Substitutions in a minibinder for a TIGR00725 family protein

The target was a TIGR00725 family protein.

Target sequence: MQIAVIGQAERSDLKELIAYEVGQHIARKGGILITGGMGGVMEACAKGAKSEGGQTVGILPVYEKEKGNRFLDIIIPSGLGHARNALVVSSADVVIAIGGEYGTLSEISIALKLEKNVITLQSWDIPQLKTIKADNPKEAVKLAYQLAEE

Starting binder: GEEGDAGFLEEDLDGEEYSRFADDFLARFEEEADDSELSREILRMYKEVFDEVKAEFAREAAQ

Predicted starting complex, target first:
Amino acid sequence: MQIAVIGQAERSDLKELIAYEVGQHIARKGGILITGGMGGVMEACAKGAKSEGGQTVGILPVYEKEKGNRFLDIIIPSGLGHARNALVVSSADVVIAIGGEYGTLSEISIALKLEKNVITLQSWDIPQLKTIKADNPKEAVKLAYQLAEE
Amino acid sequence: GEEGDAGFLEEDLDGEEYSRFADDFLARFEEEADDSELSREILRMYKEVFDEVKAEFAREAAQ
Repeated sequence: MQIAVIGQAERSDLKELIAYEVGQHIARKGGILITGGMGGVMEACAKGAKSEGGQTVGILPVYEKEKGNRFLDIIIPSGLGHARNALVVSSADVVIAIGGEYGTLSEISIALKLEKNVITLQSWDIPQLKTIKADNPKEAVKLAYQLAEE
Repeated sequence: GEEGDAGFLEEDLDGEEYSRFADDFLARFEEEADDSELSREILRMYKEVFDEVKAEFAREAAQ
């Protein structure tokens, strides 16, 4: 199962702790982590997955492979800028969104357009967006697997 | 997500705020995007989903 984790590149101790734990739970269930491969939530989640022996993928917005964070097993330097976000979410069976920047909101929006289930974890809570709210990392990953069984 | 925005726990937007977000995002996307068929398709998908969400806000405002 491929789980995309989307979230802010800006550093936040709380969001990074949450993302790290999400990565751990994905790896413990044998899932593959898909991210944008950069910093912040993306890097913390990949680090958490690696700590449990998980597999990690980064789809970068730039052409330079070396600009990805150091916790990626597979690096895809797409060079697509903002368009890269569509590839991240389209690669997923389920999307988990952590935190909230307008970049994250755009990723949630396109994921919903692609008919992906989007689980929010301390993220945007907009009633007009049909997302599924989780309260903690373990619950978010458990929900992701439950939704995949449907 | 990119740098510059502080993390927040949970946030909502009204229809006008969502519309401004969507317009700003599309403007930046169009400035950055190449002239490829892939970029045009992704842009079309963003425009479609933003219009769908704007319509949802409008429907709820009319209730």

Every structure here, and every gain, loss or tie in binding, was computed rather than measured.

The first candidate carried E2→F/D12→T, which I'd call a predicted winner over the starting binder. In the binder's opening loop, D12 had rested against target I126, whereas threonine hydrogen-bonded to the backbone of target D125. A small, uncharged polar residue plausibly suited this acidic neighborhood better. Binder E2 had only grazed target E101, and F2 found no lasting partner. The contacts pointed toward T12, but neither substitution was tested alone. Both entered the parent sequence, the best design so far and the basis for the next candidate.

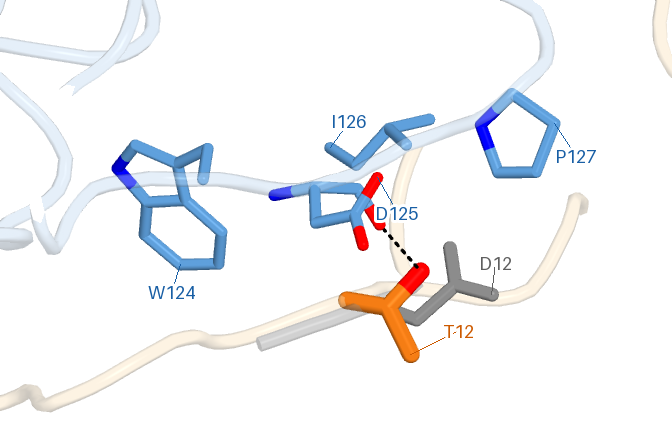
D12→T beside target W124, D125, I126 and P127, with the old side chain gray, the new one orange and target residues blue. Each close-up shows one of several predicted models, with close polar atoms joined by dashes; the text counts only contacts that most of the models share.

Next came F50→K/E52→W, and it seemed from the prediction that this variant bound far less strongly than the parent sequence. In the binder's second helix, F50 had lain against target S109 and E52 had formed a salt bridge with target K113. Tryptophan could not keep that charge pair, and lysine put a positive charge near K113. No reliable complex emerged, so there were no new contacts to inspect, and the pair was dropped.

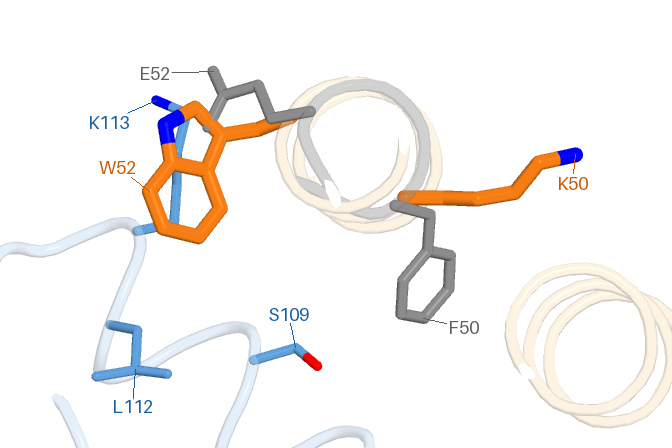
F50→K and E52→W with target S109, L112 and K113.

With L13→A/D34→E/E52→D, the modelled complex was likely much looser than with the parent sequence. Binder loop residue L13 had nestled against target W124 and I126, a hydrophobic patch that alanine is probably too small to cover. Aspartate at binder position 52 kept the charge but had less reach toward target K113, while binder D34 had merely brushed target L80. The binder's placement became uncertain, and nothing was kept.

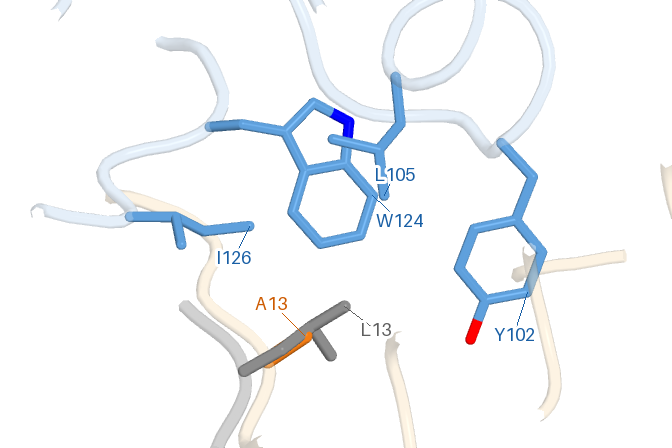
L13→A with target Y102, L105, W124 and I126.

The computed verdict on L9→S/F29→D/F57→H was sharply reduced binding. Binder L9 had been marginal, but F29 in the first helix had covered target H82 and A83, and F57 in the second had met target I126 and Q128. Making both rings' positions polar may have weakened the two ends of the interface at once. The candidate could not be docked convincingly and was discarded.

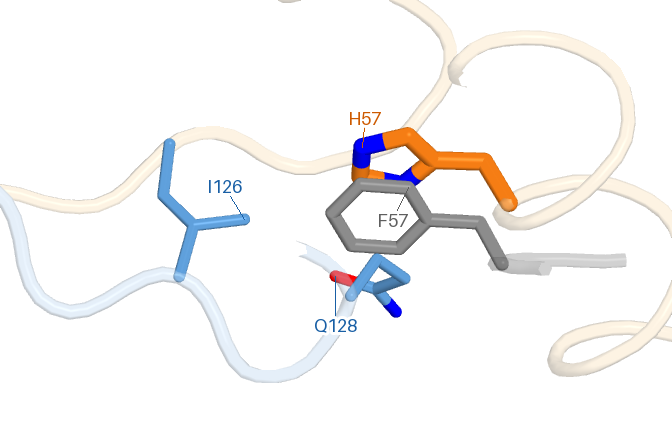
F57→H with target I126 and Q128.

I'd call L13→E/E52→R a heavy loser in the predictions. It placed a charge where the binder's leucine had met target W124 and I126, and it turned the acidic partner of target K113 into a positive residue likely to repel it. Either could explain the lack of a dependable bound structure. The parent sequence stood.

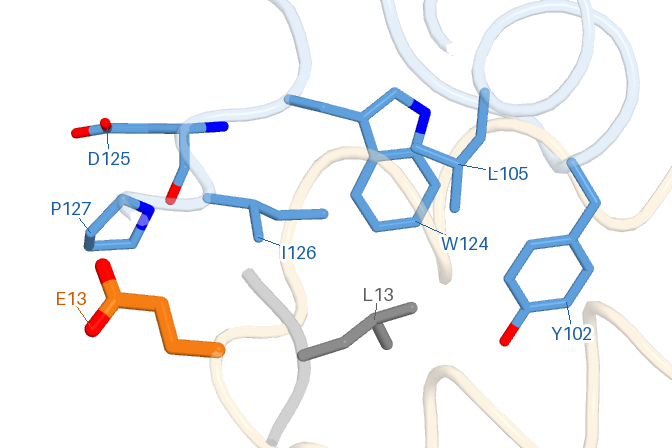
L13→E, with the variant laid onto the earlier design's pose, near target W124, D125 and I126.

The F8→K/S39→V/E48→P variant appeared, by computation, to bind far more weakly than the parent sequence. Binder F8 had no persistent contact by this stage, and S39 only skimmed target L80 and A83. Binder E48, however, had leaned on target K113 and paired with its charge. Proline removes that charge and tends to break helices, making it the natural suspect, although no trustworthy arrangement was found to confirm this. The set was rejected.

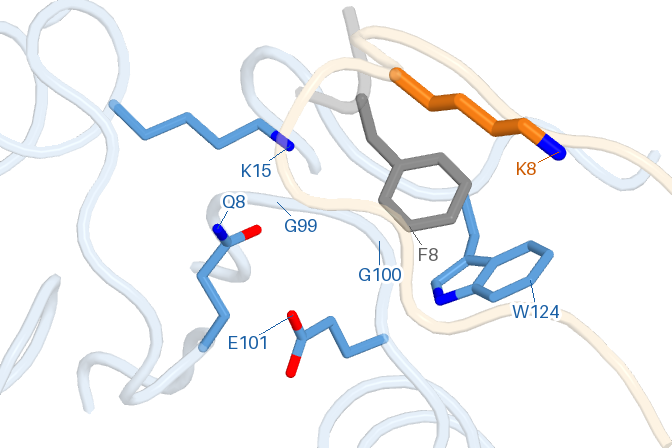
F8→K with target Q8, K15, G100, E101 and W124.

The complex bearing A33→Q was predicted to be tighter than with the parent sequence. In the loop between the binder's helices, alanine had made no sustained contact. Glutamine hydrogen-bonded to the backbone of target L80, H82 and A83, presumably because its long side chain ends in an amide that both donates and accepts such bonds. Elsewhere, binder M45 gained contact with target K113, while binder Y18, F29 and I42 let go of target S109, A83 and A86, respectively. As a lone substitution, Q33 could take the credit, and it joined the parent sequence.

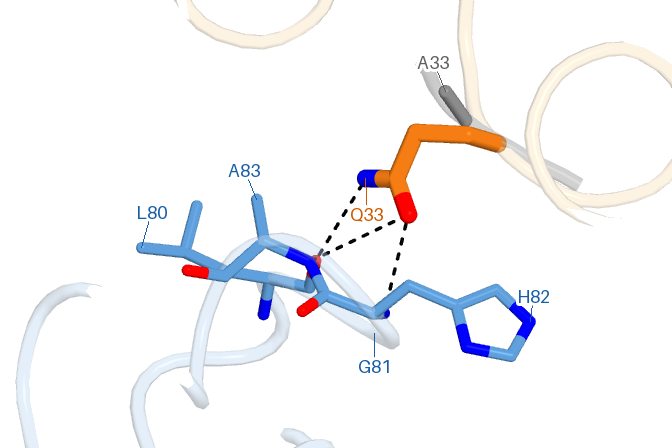
A33→Q with target L80, G81, H82 and A83.

For F21→Y/F29→L/Y46→L, the predicted verdict was greatly reduced binding. Binder F21 had sat against target Y102, L105 and S106, F29 against target H82, and Y46 against target S106 and I110. These substitutions look conservative, but an added hydroxyl needs room and a partner, and leucine cannot fill the space of a flat ring. A snug fit may have been lost, though with no credible complex the cause stayed open. None was retained.

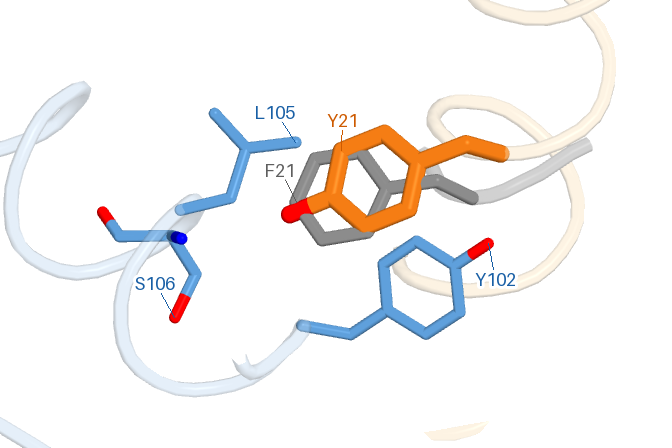
F21→Y with target Y102, L105 and S106.

I'd call D5→Q/A6→S neutral for predicted binding. In the binder's opening loop, D5 had hydrogen-bonded to target S12 and formed a salt bridge with target K15, while A6 had grazed target L14. Neither replacement held a contact, but binder Y18 recovered its hydrogen bond to target S109. Exposed polar contacts compete with water and may have been worth little here. The parent sequence was left alone.

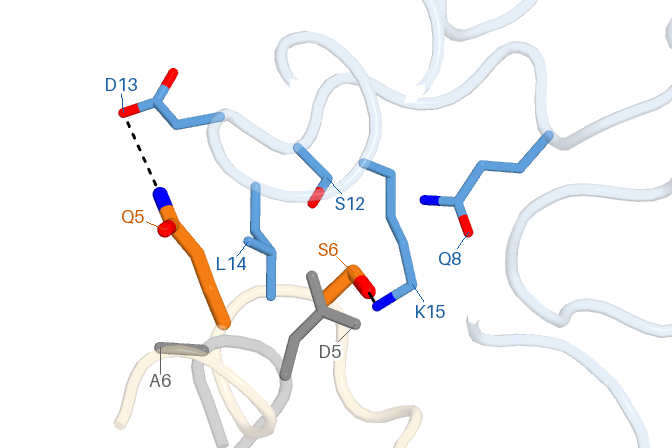
D5→Q and A6→S with target S12, L14 and K15.

The F25→L/R28→N/E48→F variant seemed to bind much less strongly than the parent sequence in the model, and it did not settle into a clear pose. In the binder's first helix, F25 had contacted target S106 and R28 had just reached target H82. Shrinking that ring while also removing the salt bridge from binder E48 to target K113 offered more than one explanation. The candidate was set aside.

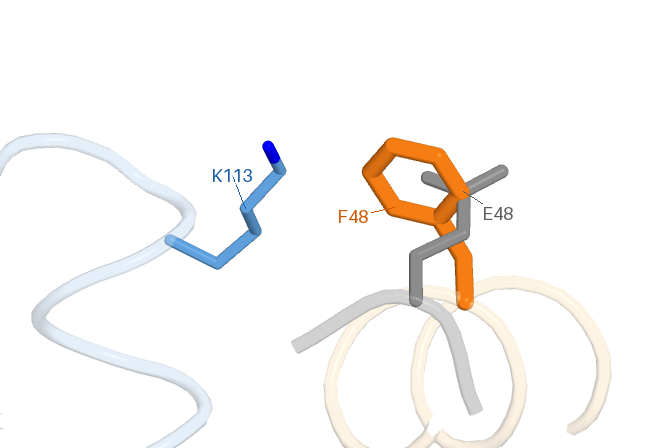
E48→F with target K113.

With D5→Q alone, the computed complex was likely no different in strength from that of the parent sequence. The bonds to target S12 and K15 again disappeared, while binder Y18 regained target S109 and binder I42 regained target A86. This supported the inference that D5's contacts were dispensable, but gave no reason to adopt glutamine.

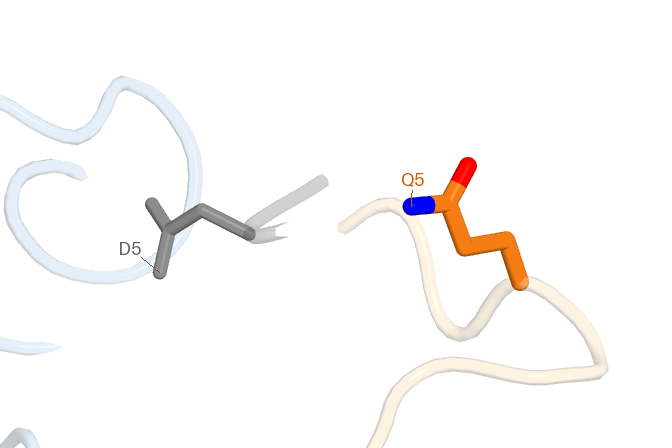
D5→Q, with the old binder laid onto the new pose and no target residue close enough to be drawn.

The modelled verdict on F2→L/E32→Y was reduced binding. Binder position 2 stayed disengaged with either residue. At the end of the binder's first helix, E32 had hydrogen-bonded to target H82, which tyrosine only brushed. Binder F29 regained target A83, but that apparently did not compensate. The lost bond was the likelier cause, though it was not isolated, and the parent sequence stayed.

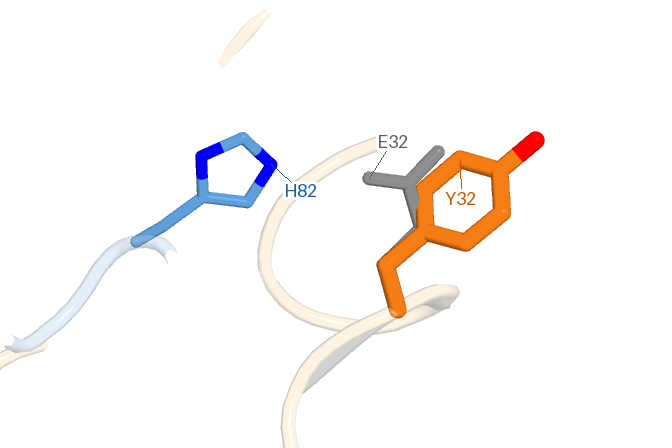
E32→Y with target H82.

I'd call E11→Y/Y46→H a predicted loser. Binder loop residue E11 had lain against target G100 and W124. Tyrosine spread over target G99, S123 and W124, hydrogen-bonded to the G100 backbone, and preserved the main-chain bond to target D125. Meanwhile, the smaller, more polar H46 kept target I110 but lost S106, and binder M45 and E48 no longer pressed against target K113. Loosening along the second helix may have outweighed any gain in the loop. The pair was not kept.

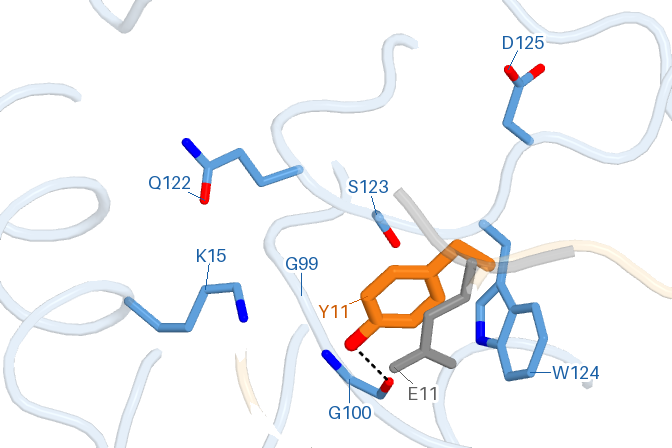
E11→Y with target G99, G100, S123, W124 and D125.

It seemed that the D5→T/R28→E/E56→L variant bound less strongly than the parent sequence, going by the prediction. Binder T5 gave up target S12 and K15, a loss tolerated earlier. Binder E28 made fuller contact with target H82 than arginine had, and L56, in the second helix, stayed against target Q128. Binder M45 lost target K113, while Y18, F29 and I42 regained their earlier partners. These contacts did not clearly explain the decline, and the candidate was dropped.

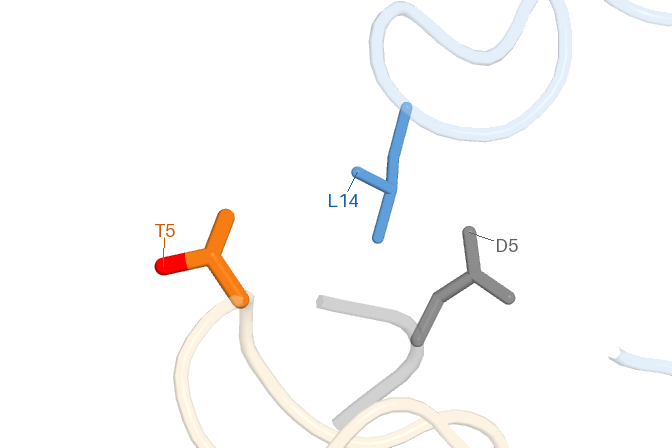
D5→T, with the old binder laid onto the new pose, near target L14.

The predicted complex with R28→F/M45→L was about as tight as with the parent sequence. Binder F28 settled against target H82, which arginine had only skimmed, while the shorter L45 kept target I110 and K113 but lost L114. Binder F29 and Q33 gained packing with target A83 and H82, but hydrogen bonds from binder E32 to target H82 and from Q33 to the A83 backbone vanished. Gains and losses may have cancelled, and the parent sequence was retained.

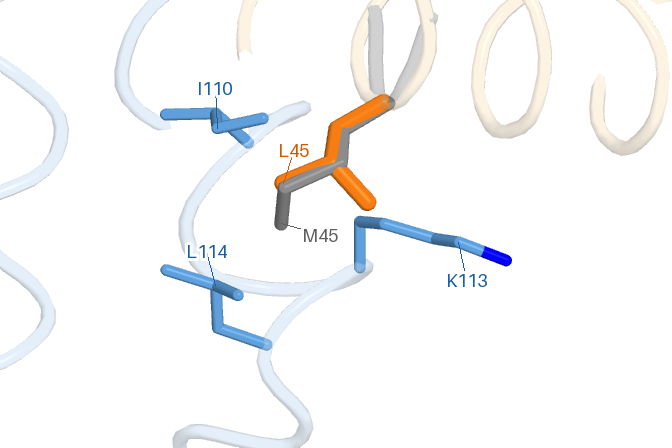
M45→L with target I110, K113 and L114.

The verdict on I42→E/E48→Q/E56→K was a steep fall in predicted binding. Along the binder's second helix, this put a charge where I42 had met the nonpolar target A83, neutralized a partner of target K113, and reversed the charge beside target Q128. Burying glutamate against alanine would be costly, but no well-defined complex was available to apportion blame. The set was discarded.

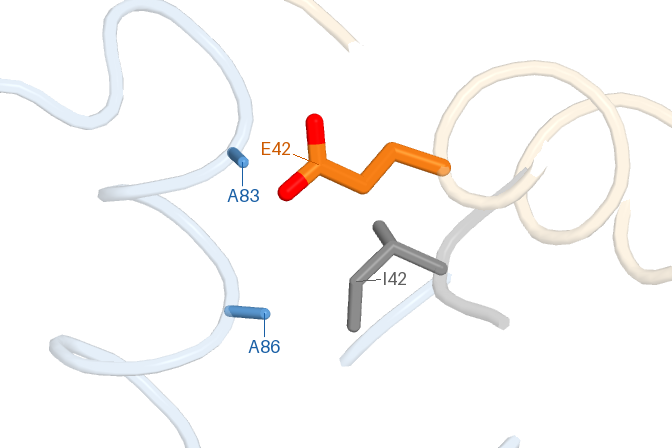
I42→E with target A83 and A86.

I'd call E11→Y/Y18→W/E56→D a predicted winner. Binder Y11 repeated its earlier contacts, including the bonds to the target G100 and D125 backbones, and also reached target Q122. In the binder's first helix, Y18 had contacted target L105, and the broader tryptophan extended to I126 and L129 as well, a good match for this hydrophobic patch. Binder D56 stayed against target Q128. Binder E10 lost its salt bridge to target K133, but also its unfavorable closeness to target D125. The aromatic residues were plausible sources of the gain, though neither was tested alone. All three substitutions were kept.

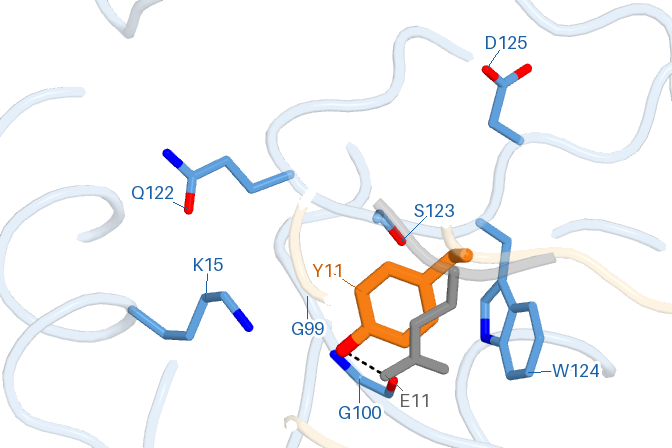
E11→Y with target G99, G100, Q122, S123, W124 and D125.

That candidate was the best overall. It carried E2→F/E11→Y/D12→T/Y18→W/A33→Q/E56→D and was predicted to bind far better than the starting binder, with a confidently modelled interface.

Final binder: GFEGDAGFLEYTLDGEEWSRFADDFLARFEEEQDDSELSREILRMYKEVFDEVKADFAREAAQ

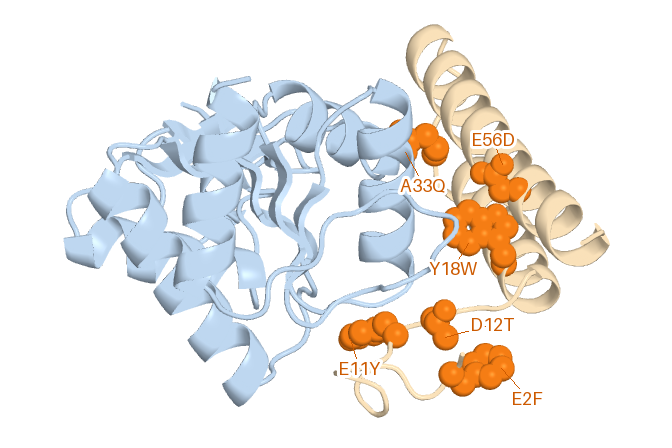
The whole final complex, with the target pale blue, the binder pale orange and side chains differing from the start as orange spheres.

For this target, the predictions favored a broad hydrophobic face. Binder L13 and W18 covered the patch formed by target L105, W124, I126 and L129. Aromatic residues at binder positions 21, 25, 46 and 50 met the target helix from Y102 to I110, flanked by F29 at target H82, F57 at target I126 and Q128, and nonpolar I42 and M45 near target A83 and I110.

At the edges, they favored polar groups able to reach target backbone. The clearest case was binder Q33 at the target L80 to A83 turn, with less direct support for Y11 and T12 near target G100 and D125. They also favored keeping binder E32 beside target H82, and E48 and E52 around target K113, whereas D5's salt bridge appeared expendable.

The predictions argued against shrinking the binder's aromatic residues, charging positions 13 or 42, putting proline in the second helix, or disturbing the glutamates facing target K113. Each of these warnings came from candidates with several substitutions, so the overall pattern was firmer than the case against any single residue.